# Mutations in a minibinder against a Solirubrobacterales VOC domain-containing protein

Target sequence: MTQTVFPCLTFSDAKASFDWLERALGAERLAVYEDEEGGVVHAELRIGNSTIMAGDERAGSRATPPGVSVVYVVVDDADAAYERARAAGAEVTEPVDQDYGSRDITVTDLDGNRWSLGTYRGAGEADG

Starting binder sequence: SRVLRVIFPDSPPDAAEVFELAQEILRRGLTNPRDIVRFARDHGNLDVTVYIEGDDIVIVVSSRRRRRQ

Modelled complex:
């Protein structure tokens, strides 16, 4: 199924944040579009089975500033996700079983965005 | 894994054309620099230099406008 909704984030230092996302969340850079000075105009990274869009914060932009986003990511194993984030030195909560049937963690990135990684797969999961 | 890096070293071309090019490169799985150069010229009318740097496929894009030397 083709992805039709893409989280779009900005970062105060996109390249540093991409390195962090790779280490802490297992993200994979797919494409990075740079200006002449090395600023990131646009980028796409894979997280799990989905792609996010990202770039450096731009002067004069009405885009949401870095640090205000929350992204929920479905994972098969929240404890393994916890160990990866901890090993990367990330700010991460211990795994918790939620009343709605998710075991999750929250990882805080370099700008303060929160990445909620959990086992709940959403109401739209078919024949799972 | 290889990352597609696209760099605008002069005045940038129309961003839509560059994004379309990059999306088609990714969709087609093109990784060979010669194939990417040929594709950019054939389908995007973009003049590019392509090289491998570590794990990255680097595409430096310029407009295809004639210039007096």
């Amino acid at each position: 199924m083709t992805q039709t909704v893409f989280p779009c984030l900005t970062f105060s230092d996109a390249k540093a944040s991409f390195d962090w996302l790779e280490r802490a969340l297992g993200a994979e850079r797919l494409a990075v579009y740079e200006d002449e000075e090395g600023g990131v105009v646009h980028a796409e990274l894979r997280i799990g089975n989905s792609t996010i869009m990202a770039g450096d914060e731009r002067a004069g932009s009405r885009a949401t500033p870095p640090g205000v986003s929350v992204v929920y990511v479905v994972v098969d194993d929240a404890d393994a996700a916890y160990e990866r984030a901890r090993a990367a030195g990330a700010e991460v909560t211990e795994p918790v079983d939620q009343d709605y049937g998710s075991r999750d963690i929250t990882v805080t990135d370099l700008d303060g965005n929160r990445w909620s990684l959990g086992t709940y797969r959403g109401a739209g999961e078919a024949d799972g | 894994s290889r990352v597609l890096r696209v760099i605008f070293p002069d005045s940038p071309p129309d961003a839509a054309e560059v994004f379309e090019l990059a999306q088609e490169i990714l969709r087609r799985g093109l990784t060979n620099p010669r194939d990417i150069v040929r594709f950019a010229r054939d389908h995007g009318n973009l003049d590019v230099t392509v090289y491998i740097e570590g794990d990255d496929i680097v595409i430096v894009v310029s407009s295809r406008r004639r210039r007096r030397q």

The site on the target, a VOC domain-containing protein from Solirubrobacterales, centred on the strand from Glu28 to Glu34, the following loop with Asp35 and Glu36, and nearby Val41 and His42. The first strand of the 69-residue binder ran alongside it, with Leu4, Val6 and Phe8 making backbone hydrogen bonds to target Leu30, Val32 and Glu34. Phe19 and Ala22, in the binder's first helix, covered target Tyr33. All structures and effects on binding were computed rather than measured, and may be mistaken.

1. The variant with R5Q, V18I, F19L and A22H ranked lower than the starting design, its parent. It could not be placed reliably on the target, so its contacts were unknown. The mutations removed the charge that paired binder Arg5 with target Glu34 and altered three positions in the first helix, two of which had covered target Tyr33. Their effects could not be separated.

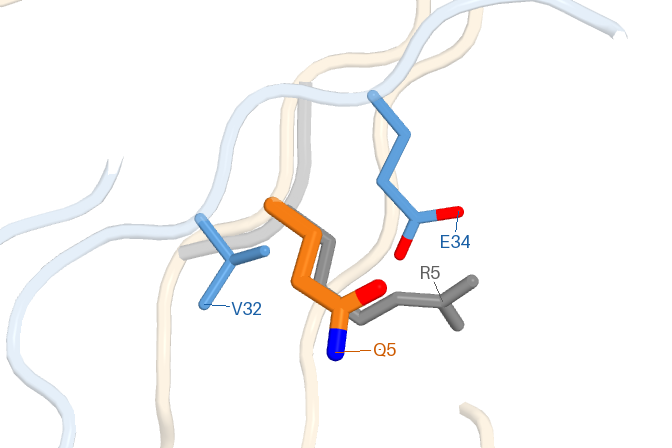
R5Q beside target Val32 and Glu34, with the old side chain in gray, the new one in orange and target residues in blue. In every panel, a dashed line is a polar contact in that particular model; the text goes by what most predictions agree on, which may be fewer bonds.

2. V3T was predicted to be neutral and was not kept. Threonine, similar in shape to valine, preserved the packing of this first-strand position against target Arg29. It also hydrogen-bonded to that residue's backbone, without evident benefit.

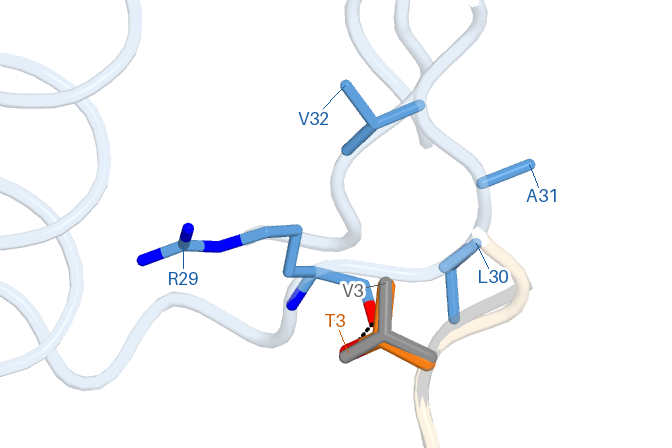
V3T alongside target Arg29, Leu30, Ala31 and Val32.

3. With P9K the modelled interface improved, and the variant became the parent. Pro9, in the loop after the binder's first strand, had only grazed target Glu36, whereas lysine lay against it. Binder Asp10 gained a backbone hydrogen bond to the same glutamate, while binder Gln23 lost its hydrogen bond to target Glu44. A positive side chain on a freer backbone may have suited this acidic target loop.

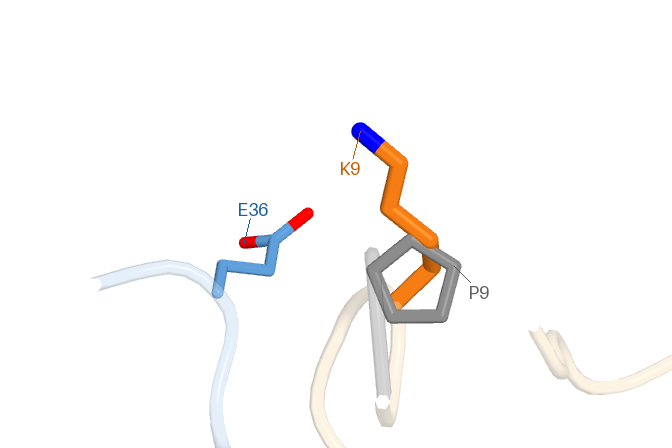
P9K next to target Glu36.

4. Computed binding went down when V3T, F8A, D35E and V60K were combined, and no dependable binding mode emerged. Alanine could hardly have filled the space of binder Phe8 against target Tyr33 and Val41, a plausible cause that was not isolated. Binder Asp35, in the second helix, and Val60, in the third strand, had made no lasting target contact.

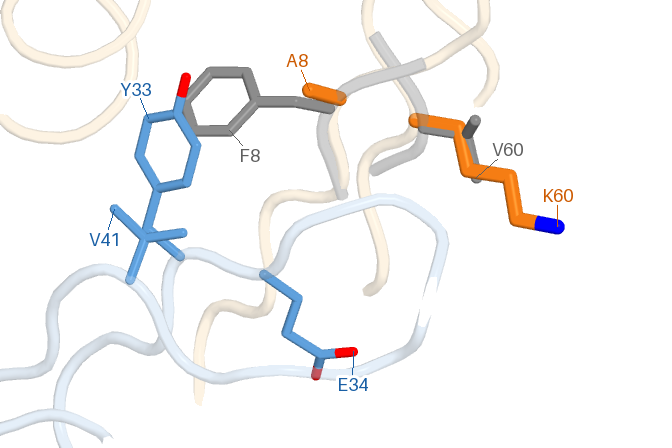
F8A and V60K, shown with target Tyr33, Glu34 and Val41.

5. A variant carrying I7F, F8L, K9R and F19I ranked far lower than the parent, and its placement was uncertain. All four binder positions had been in the interface: Ile7 against target Glu34, Phe8 against target Tyr33 and Val41, Lys9 against target Glu36, and Phe19 against target Tyr33. Each kept its broad chemical character, which suggested a problem of shape at one or more of them.

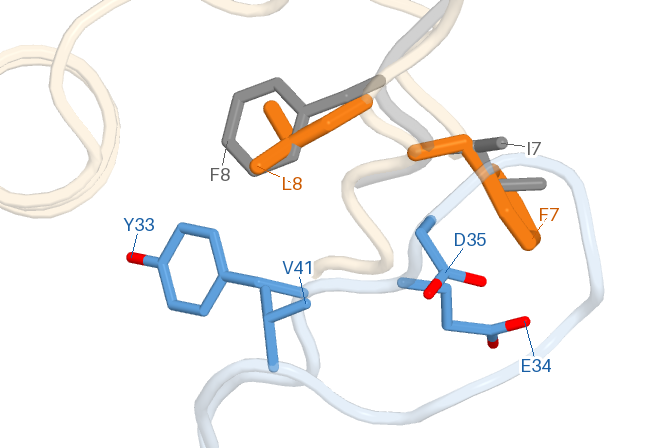
F8L and I7F near target Tyr33, Glu34, Asp35 and Val41.

6. R5S alone was predicted to be strongly deleterious. In the parent, Arg5 of the first strand formed a salt bridge with target Glu34, despite lying near the like charge of target Lys15. Serine is short and uncharged, and the variant had no well-defined position on the target. The salt bridge probably outweighed the repulsion.

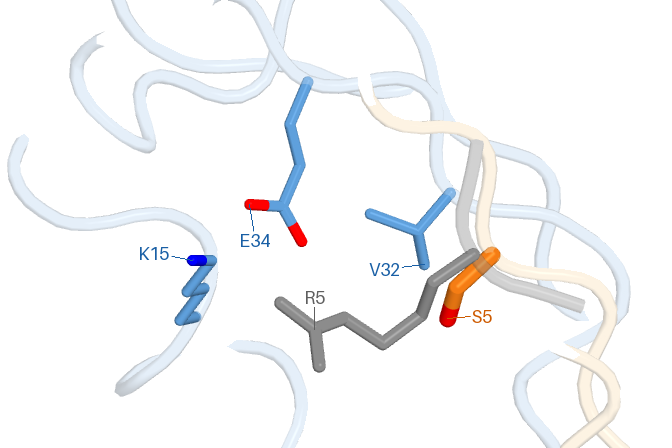
R5S among target Lys15, Val32 and Glu34.

7. F19Y was expected to give a stronger binder and was carried forward. The parent's phenylalanine rested on target Tyr33 alone, while tyrosine reached from the helix to target His42 as well. This wider coverage may explain the gain, although binder Phe8 lost contact with target Val41.

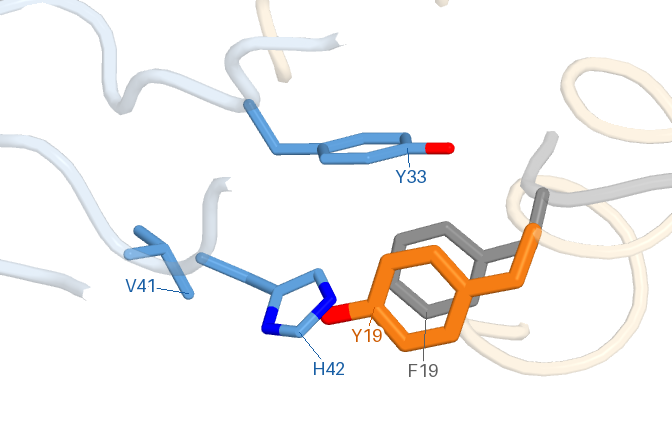
F19Y facing target Tyr33, Val41 and His42.

8. The modelled interface deteriorated sharply with I7N, and no reliable complex was obtained. Binder Ile7 had only brushed target Glu34 and Asp35, so its contacts did not explain the size of the loss. Isoleucine favors strand geometry much more than asparagine does, and may have held the pairing strand in shape.

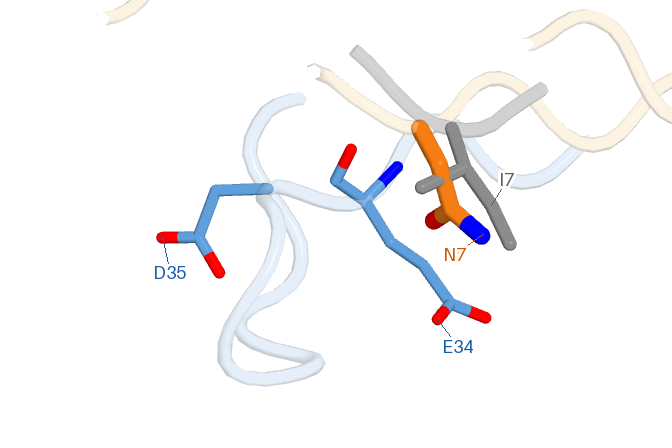
I7N beside target Glu34 and Asp35.

9. V18N ranked far lower than the parent and left the binding mode unresolved. Val18, in the binder's first helix, had made only marginal contact with target Tyr33. A polar amide there may have disturbed hydrophobic packing within the binder or at the edge of the interface.

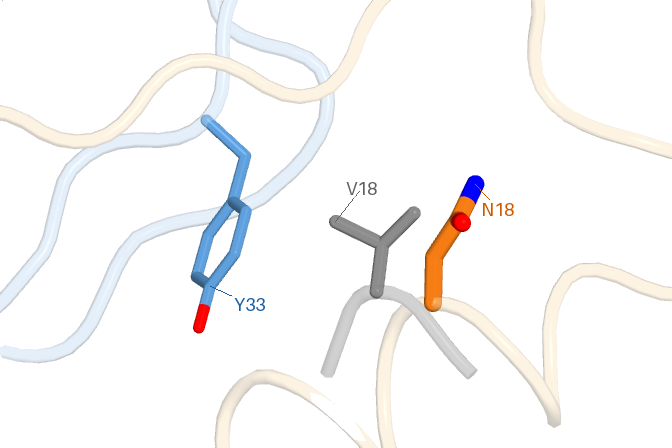
V18N near target Tyr33, with the variant superimposed on the parent's pose.

10. Computed binding went down steeply with I7Y. The light contacts of binder Ile7 with target Glu34 and Asp35 again offered little explanation, and the new side chain could not be located with confidence. Since tyrosine is generally comfortable in strands, the position may have needed isoleucine's compact, branched, nonpolar shape.

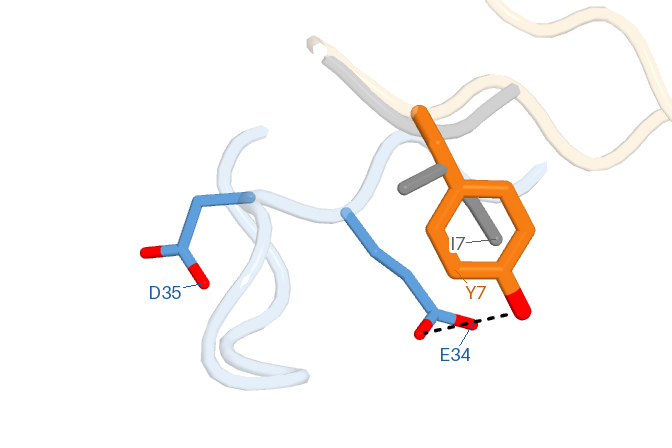
I7Y beside target Glu34 and Asp35.

11. A22G was predicted to be beneficial and entered the parent. Without its methyl group, this helix position barely reached target Tyr33. Binder Phe8 regained target Val41 and added a backbone hydrogen bond with target Glu36, while binder Lys9 lost a salt bridge to that glutamate. The smaller residue may have allowed the end of the binder strand to settle closer.

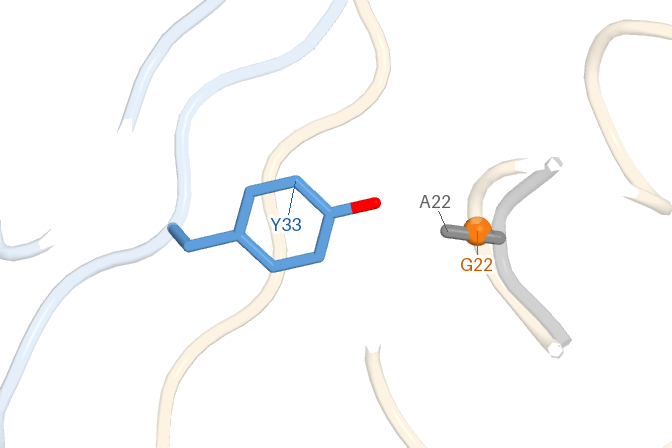
A22G opposite target Tyr33.

12. Together, F8M and S11P ranked higher, and both were kept. Like phenylalanine, binder Met8 lay against target Tyr33 and Val41 and paired with the backbone of target Glu34, though the backbone bond to target Glu36 was lost. Binder position 11 had no persistent target contact before or after. Flexible methionine may have fitted better, or proline may have stiffened the loop, but neither was tested alone.

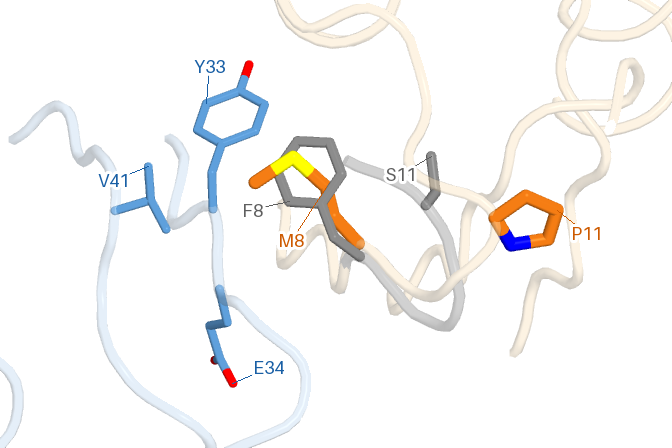
F8M and S11P, shown with target Tyr33, Glu34 and Val41.

13. Computed binding went up with V3T, A15L, N32D and V60K, and all four passed into the parent. Binder Thr3 again added a hydrogen bond to the backbone of target Arg29. The other three, in the first helix, a loop and the third strand, made no consistent target contact. Meanwhile target Glu36 regained its salt bridge with binder Lys9 and gained packing and a backbone hydrogen bond from binder Asp10. No single mutation could be credited, and V3T alone had been neutral in an earlier parent.

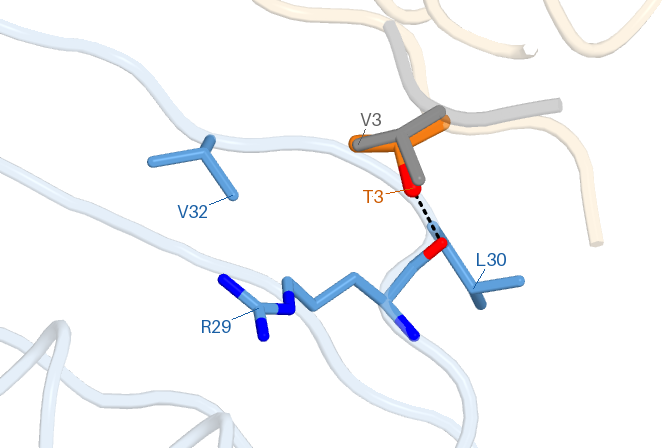
V3T alongside target Arg29, Leu30 and Val32.

14. The variant with Y19E and R38K was expected to be a weaker binder. Binder Glu19 still met target His42 but no longer covered target Tyr33. Binder Met8 also lost that ring, and binder Asp10 no longer rested against target Glu36. Position 38, in the binder's second helix, made no stable target contact either way, so a charge placed beside the aromatic patch was the likelier cause.

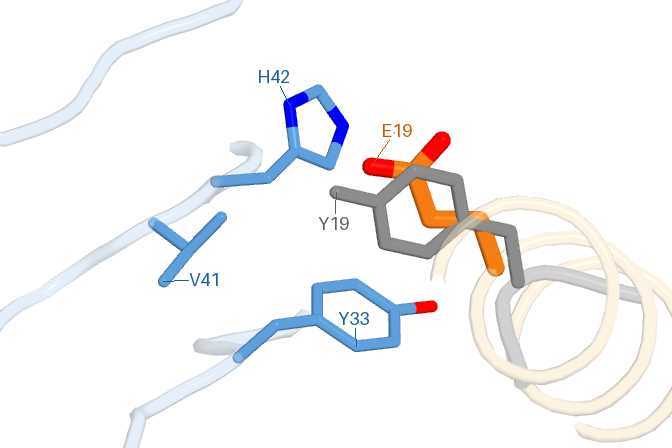
Y19E facing target Tyr33, Val41 and His42.

15. L4N made the modelled interface deteriorate severely, leaving no trustworthy arrangement of the two chains. Binder Leu4 had paired with the backbone of target Leu30 and Val32 and covered target Ala31. Asparagine has the same backbone groups, so the loss probably reflected missing nonpolar packing or a less stable strand.

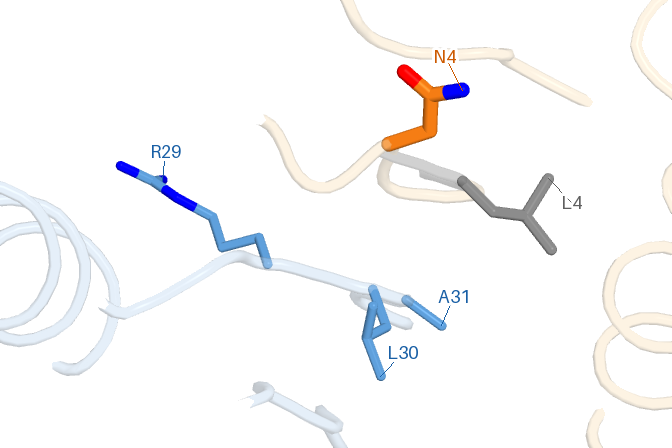
L4N near target Arg29, Leu30 and Ala31, with the variant superimposed on the parent's pose.

16. The pair M8A and V18A was predicted to be deleterious. Binder Ala8 kept the backbone bond to target Glu34 but lost target Tyr33 and Val41, and binder Ala18 only skimmed the Tyr33 ring that valine had rested on in this parent. Binder Arg5 also lost packing with target Glu34, and binder Lys9 and Asp10 lost their polar links to target Glu36. Backbone pairing apparently could not make up for the missing hydrophobic bulk.

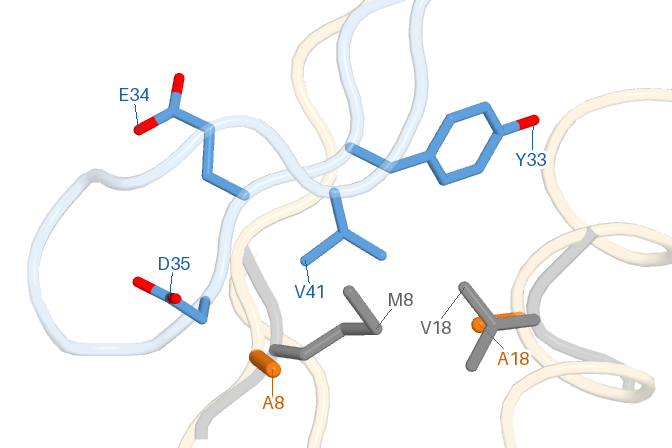
M8A and V18A, shown with target Tyr33, Glu34, Asp35 and Val41.

17. Y19L left computed binding essentially unchanged, and the parent retained tyrosine. Leucine covered both target Tyr33 and His42, and binder Leu15 gained a contact with target Val41. Neither the ring nor the hydroxyl therefore seemed essential at binder position 19 in this background.

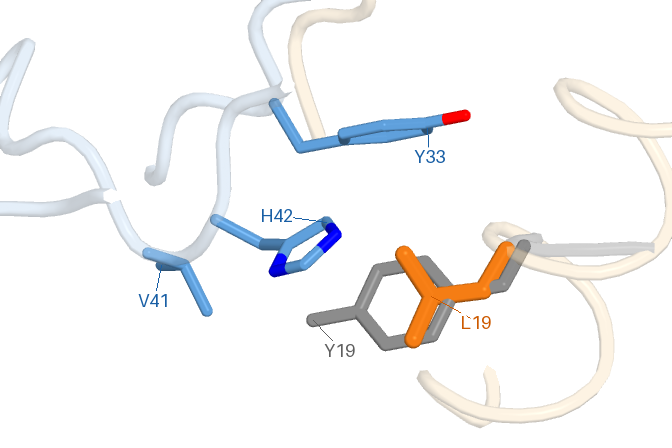
Y19L facing target Tyr33, Val41 and His42.

The best design was variant 13, which carried V3T, F8M, P9K, S11P, A15L, F19Y, A22G, N32D and V60K. It ranked far higher than the starting design, and its interface was predicted with confidence.

Final binder sequence: SRTLRVIMKDPPPDLAEVYELGQEILRRGLTDPRDIVRFARDHGNLDVTVYIEGDDIVIKVSSRRRRRQ

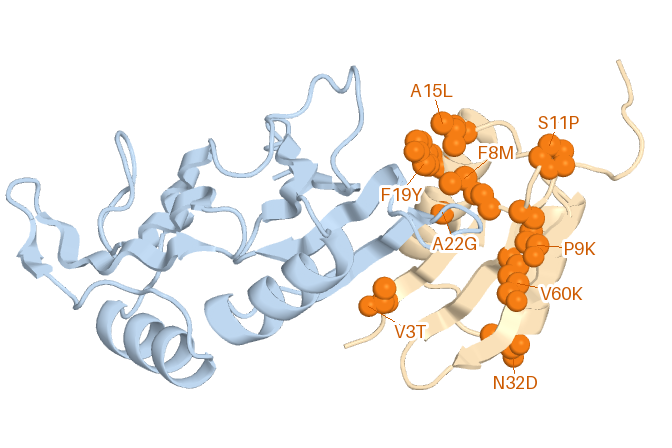
The final complex, with the target in pale blue, the binder in pale orange and side chains that differ from the start as orange spheres.

Overall, the predictions favored a binder strand paired through positions 4, 6 and 8 with target Leu30, Val32 and Glu34. Along it they favored Leu4 over target Ala31, Arg5 for a salt bridge to target Glu34, and isoleucine at position 7. In the next binder loop, lysine at position 9 suited target Glu36.

Around target Tyr33, Val41 and His42, the favored binders had a large hydrophobic residue such as methionine at position 8, valine at 18, tyrosine or leucine at 19 and glycine at 22. The predictions argued most clearly against asparagine at binder positions 4, 7 or 18, tyrosine at 7 and serine at 5. Alanine at 8 and glutamate at 19 also appeared unfavorable, though they were tested only alongside other mutations.